User: The target is an AraC effector-binding domain-containing protein from Bowmanella, possibly just one domain of it.

Target sequence: MNIVTQSEILLIGIEVNAPWQALSSQIPDAWQHLYHQLDHLDPSGDPILVEASLSCQQGIYRQLVSCQVTSSIPVPEGLTAIRIPPASYLHHTHEGQVSQIIETFGDMLQWAAEEHIPISDLKLDFGYTQTKDEQSHELLIALQPPPQWQRC

Starting minibinder: MSKAIRRLILRLLRLALTFLDAIEEELDRRAGDDGDATAAELKSSVAALKAKFMAYYLRYVEDDDDDDDDDQ

All structures are predicted, and effects on binding are computed from them rather than measured. What does D21L do in the binder's first helix?

Model: It is predicted to leave binding about the same. D21 only grazes target G59, while leucine rests against it. That added nonpolar contact brings no clear benefit, so the starting design remains the incumbent.

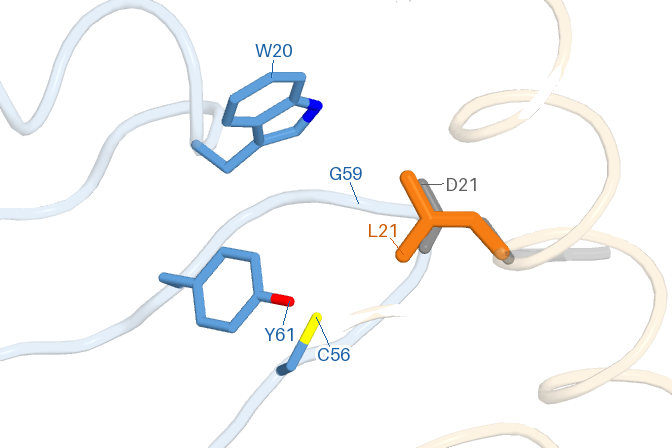
D21L near target W20, C56, G59 and Y61, with the old side chain gray, the new one orange and target residues blue. In every panel, a dashed line is a polar contact in that particular model; a bond that most other predictions lack is treated as absent in the text.

User: What about K50R, in the second helix?

Model: The calculation disfavors it. K50 hydrogen-bonds to target Y61, and with arginine the binder has no reliable placement. The charge is preserved, so the larger, differently shaped tip may be the difficulty.

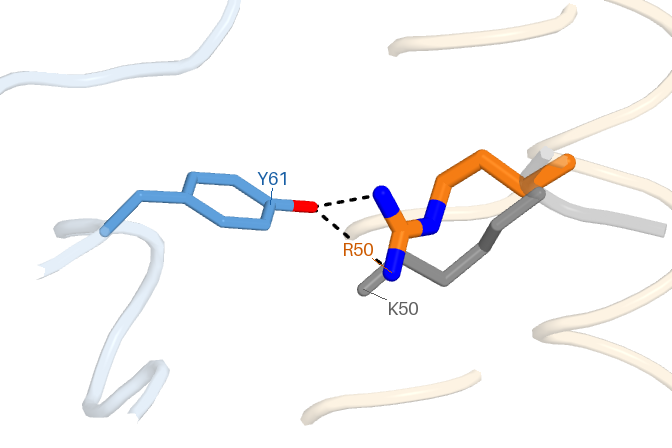
K50R beside target Y61.

User: And A47Y/K50G?

Model: This pair is predicted to destabilize the complex greatly, leaving its geometry uncertain. A47 lies against target L109, where tyrosine may be too bulky. Glycine at 50 removes the side chain that reaches target Y61 and could loosen the helix. Either substitution might be responsible.

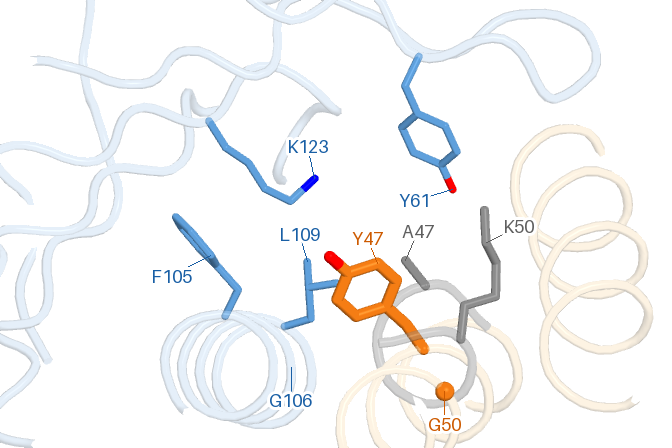
A47Y/K50G with target Y61, F105, G106, L109 and K123.

User: How does R14K/K50Y fare?

Model: It is computed to be highly unfavorable, and no dependable pose emerges. R14, in the first helix, only brushes target Q21, and lysine keeps its charge. Replacing the flexible lysine near target Y61 with a rigid ring seems the likelier cause, though the two effects are not separated.

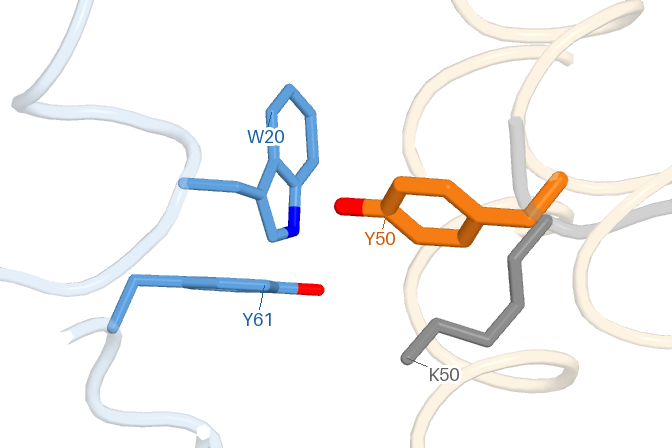
K50Y near target W20 and Y61.

User: What happens with E24K/E41A, one in each helix?

Model: Predicted binding is essentially unchanged. E24 sits near the like charge of target D121. Lysine turns that into a salt bridge and also hydrogen-bonds to the backbone of target C56. However, binder K43 loses its own bridge to D121, and A41 gives up the hydrogen bond and packing that E41 has with target H116. Gains and losses may cancel, and the incumbent stays.

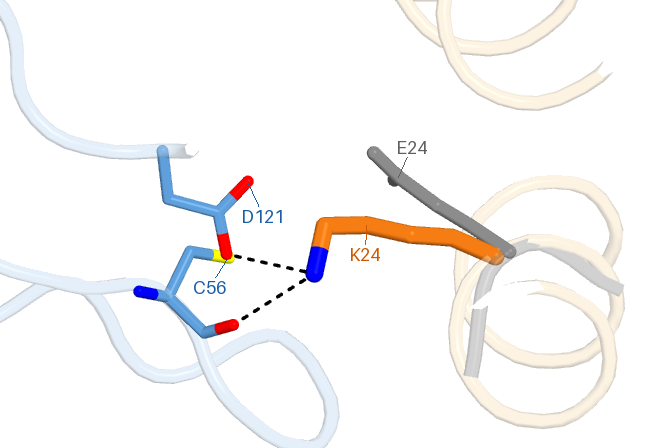
E24K with target C56 and D121.

User: What does K52A do in the second helix?

Model: It is predicted to impair binding severely. K52 forms a salt bridge with target D107, which alanine cannot make, and the binder no longer docks convincingly. Since this is a lone substitution, it suggests that the long, positive side chain is an important anchor.

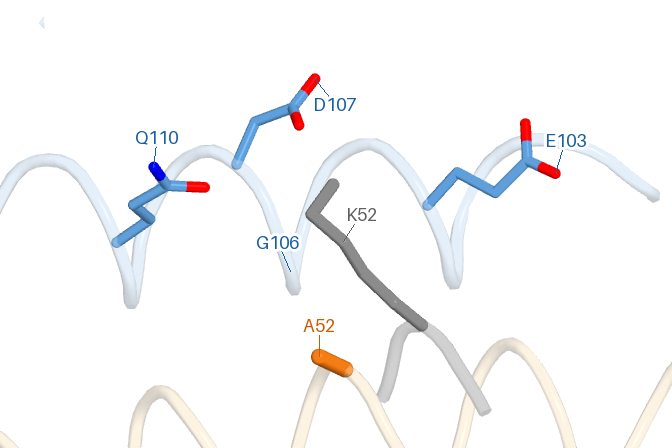
K52A facing target E103, G106, D107 and Q110.

User: And S45T/L58K?

Model: The pair is disfavored by the calculation, with no trustworthy arrangement of the chains. S45 scarcely reaches target A113, whereas L58 lies on target W20. Putting a charge against that aromatic ring in place of leucine may be costly, although threonine, a poorer helix former, could contribute.

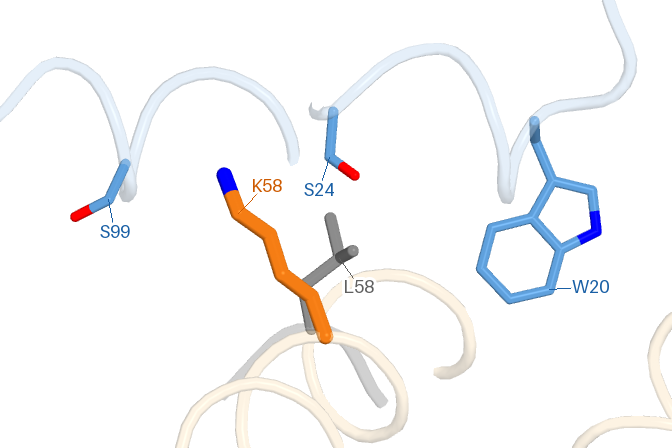
L58K near target W20, S24 and S99.

User: What about L17K/A48H?

Model: A large destabilization of the complex is predicted, and the pose becomes unclear. L17, in the first helix, also contacts target W20, while A48 sits against target L109 and Q110. Lysine may spoil a hydrophobic contact, histidine may crowd the target helix, or both.

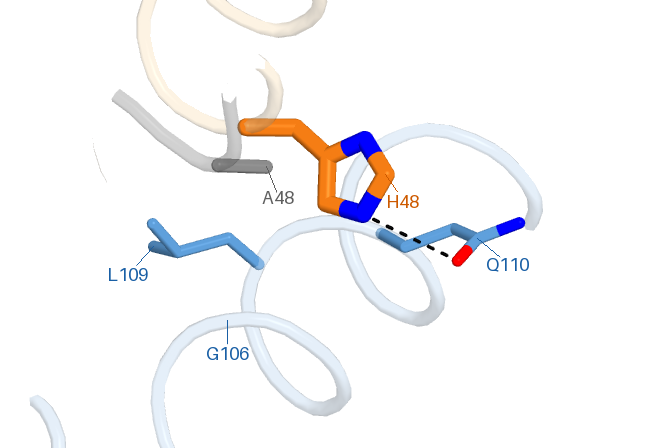
A48H beside target G106, L109 and Q110.

User: How about E41Q/M54R?

Model: These substitutions are predicted to impair binding, and the model cannot settle on a placement. E41 hydrogen-bonds to target H116, and M54 nestles among target W20, Y61 and I102. Glutamine can still form hydrogen bonds, so a charged arginine in that largely nonpolar patch is the more plausible problem.

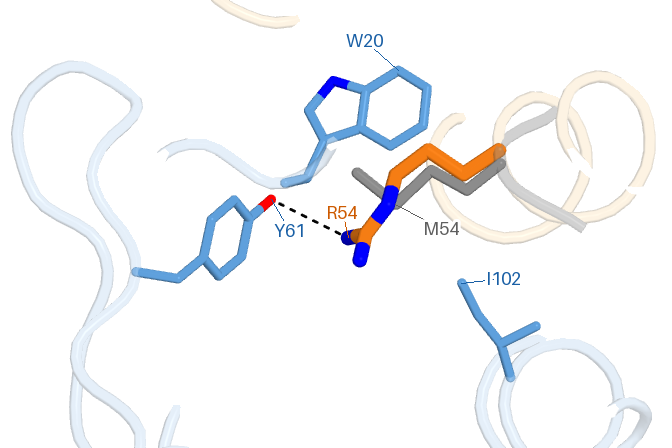
M54R among target W20, Y61 and I102.

User: What does A48G do?

Model: The calculation strongly favors it, and it becomes the new incumbent. Alanine presses on target L109 and Q110, while glycine only skims those residues and G106. Binder K52 now packs against target D107 and Q110. Removing the methyl group may let the helices seat more closely, which would also fit the result with histidine.

Meanwhile, binder E25 loses its packing and backbone hydrogen bond with target Q58, and K50 loses its bond to target Y61. Those contacts appear dispensable, so that bond alone may not explain the earlier results at 50.

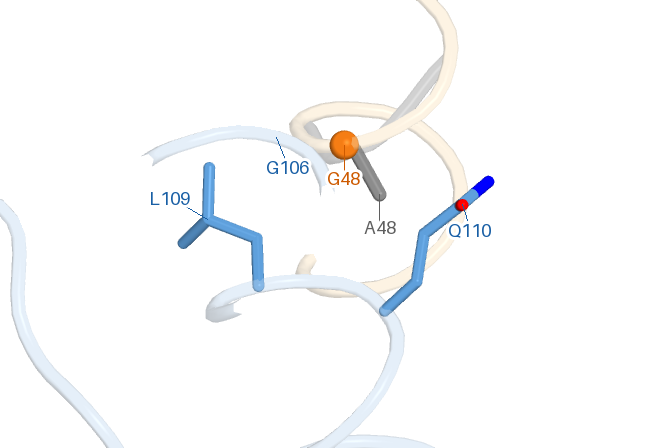
A48G against target G106, L109 and Q110.

User: With G48 in place, what about L58G?

Model: Binding is predicted to be impaired. Leucine covers part of target W20, and glycine makes no lasting contact. The bond from binder K50 to target Y61 returns, but apparently does not make up for the lost hydrophobic packing and glycine's greater flexibility.

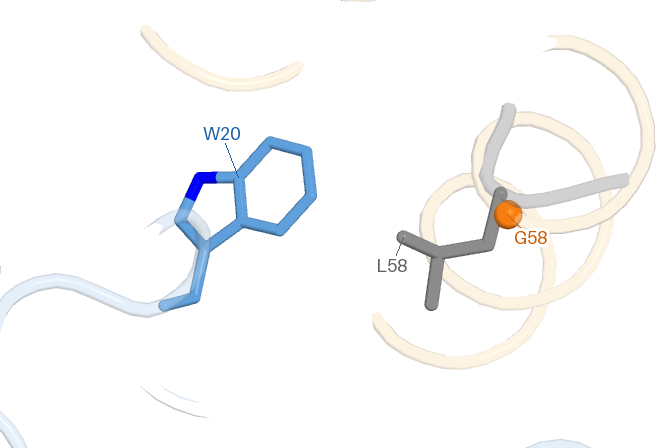
L58G beside target W20.

User: And E41S/R59K?

Model: This step is computed to be unfavorable. Serine hydrogen-bonds to the backbone of target A113, replacing glutamate's bond and packing with target H116. R59 lightly touches target E103, while lysine finds no stable partner. Both changes are modest, and the contacts do not reveal which matters more.

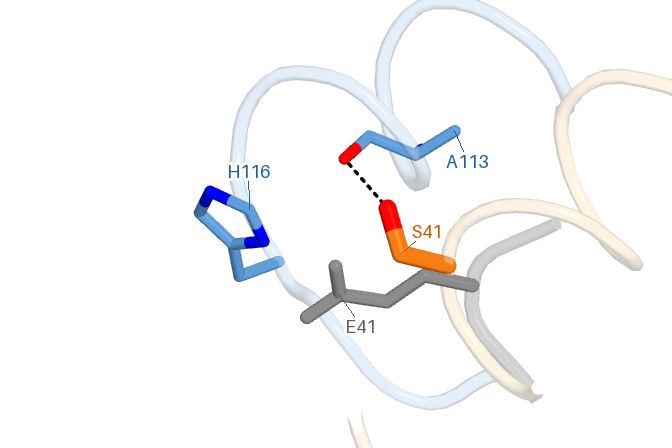
E41S with target A113 and H116.

User: What happens with K43E/A51R?

Model: They are predicted to destabilize the complex sharply, leaving no credible pose. K43 pairs with target D121, so glutamate would turn attraction into repulsion. A51 just reaches target I102 and G106, where arginine would bring a charge into mostly nonpolar surroundings. Either could account for the loss.

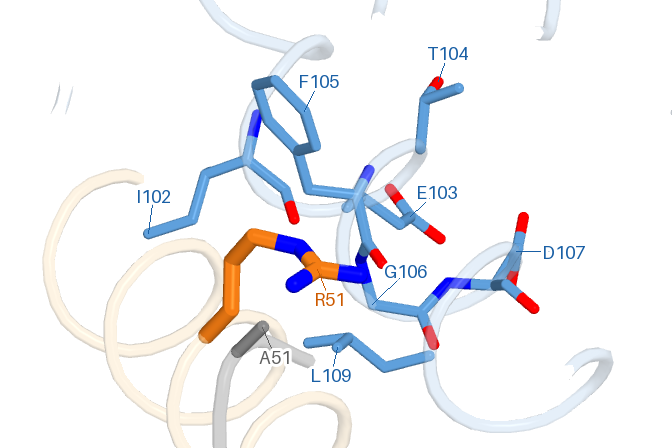
A51R, laid onto the earlier design's pose, with target I102, E103, T104, F105, G106, D107 and L109.

User: How does Y57F/R59E fare?

Model: The calculation disfavors this combination. Phenylalanine keeps tyrosine's contact with target W20 but lacks its hydroxyl. E59 has no persistent contact and places a negative charge where arginine approached target E103. Binder K52 also loses a hydrogen bond to target Q110. The charge reversal is a reasonable suspect, but it is not isolated.

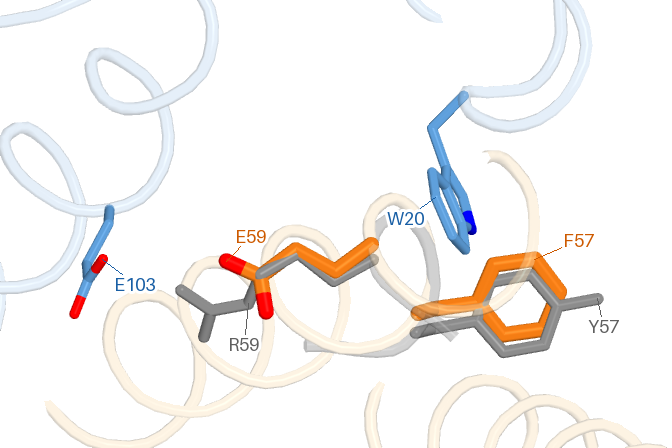
Y57F/R59E with target W20 and E103.

User: What about A51Y/A55Y?

Model: Together they are predicted to improve binding, and the incumbent now carries both alongside G48. Where A51 hardly meets the target, Y51 lies against target I102, F105, G106, L109 and K123. Y55 extends alanine's contact with target E103 to S99, Q100 and I102. The rings, a helical turn apart, seem to fill space the alanines leave empty, though neither can be credited alone. Size by itself therefore seems unlikely to be arginine's difficulty at 51.

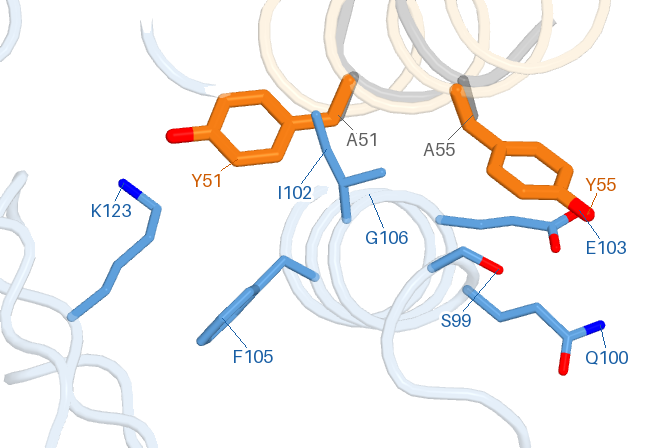
A51Y/A55Y with target S99, Q100, I102, E103, F105, G106 and K123.

User: From there, what does M54Y/Y55W do?

Model: It is computed to be very unfavorable. Y54 retains methionine's packing on target W20 and I102 and adds a hydrogen bond to the W20 backbone. W55 bonds to the backbone of target S99 and still contacts Q100 and E103, but no longer packs on S99 or I102.

Binder L58 comes away from target W20, and E24 approaches the like charge of target D121, while the E25 contact with target Q58 and the K50 bond to target Y61 return. The larger rings may shift the binder, sacrificing packing that the new hydrogen bonds cannot replace.

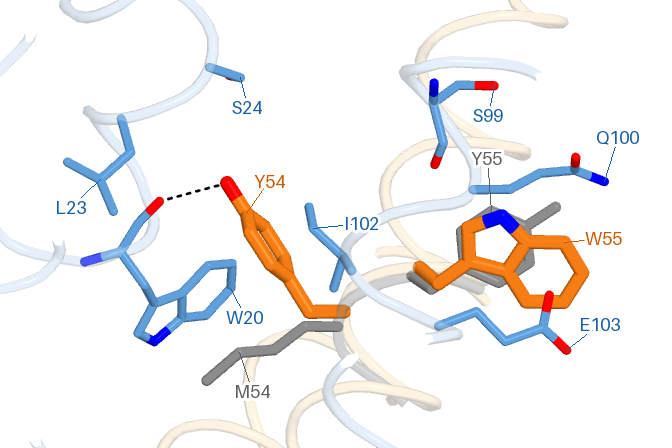
M54Y/Y55W with target W20, L23, S24, S99, Q100, I102 and E103.

User: And S45N/K52T?

Model: A severe impairment of binding is predicted. Asparagine settles against target A113, which serine only grazes. Threonine, however, loses both K52's packing on target G106 and its salt bridge to D107. Together with K52A, this points to the missing lysine as the likely cause.

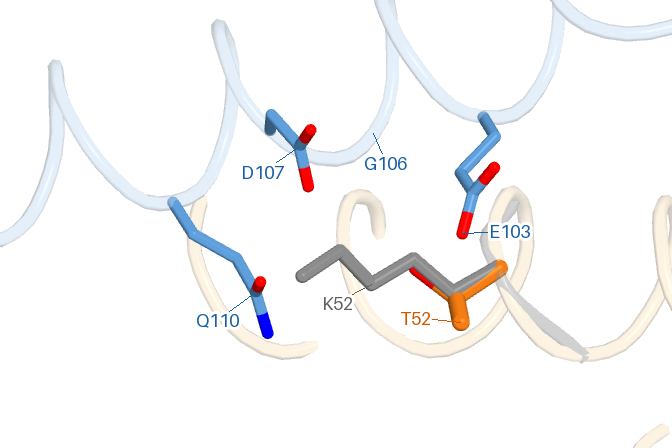
K52T facing target E103, G106, D107 and Q110.

User: Which design is best overall, and what does this target want from a binder?

Model: The best is A48G/A51Y/A55Y, which has a confidently modelled interface and is predicted to bind far better than the starting design.

Final sequence: MSKAIRRLILRLLRLALTFLDAIEEELDRRAGDDGDATAAELKSSVAGLKYKFMYYYLRYVEDDDDDDDDDQ

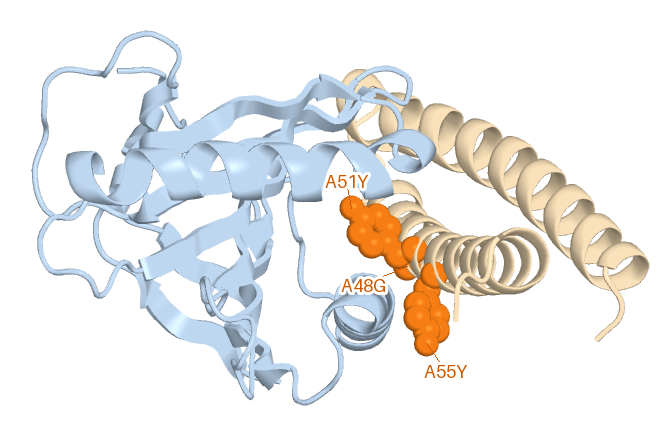
The whole final complex, with the target pale blue, the binder pale orange and side chains that differ from the start as orange spheres.

The predictions favor a binder whose second helix fits closely along the target helix running from S99 to A113. That means glycine at binder position 48, opposite target L109 and Q110, and tyrosines at 51 and 55, favored as a pair, around target I102. Binder L17, M54, Y57 and L58 supply nonpolar and aromatic surface against target W20.

Among the polar contacts, binder K52 paired with target D107 has the clearest support. The best design also keeps K43 against target D121, E41 against target H116 and a small S44 against target A113 and I119, though their individual contributions are unresolved.

The calculations argue against shortening K52, stripping L58 of its side chain or replacing K50 with arginine. On the weaker evidence of paired substitutions, they also discourage bulk at 47 and 48, larger rings at 54 and 55 together, charges in the nonpolar patches, and acidic residues facing target D121 or E103.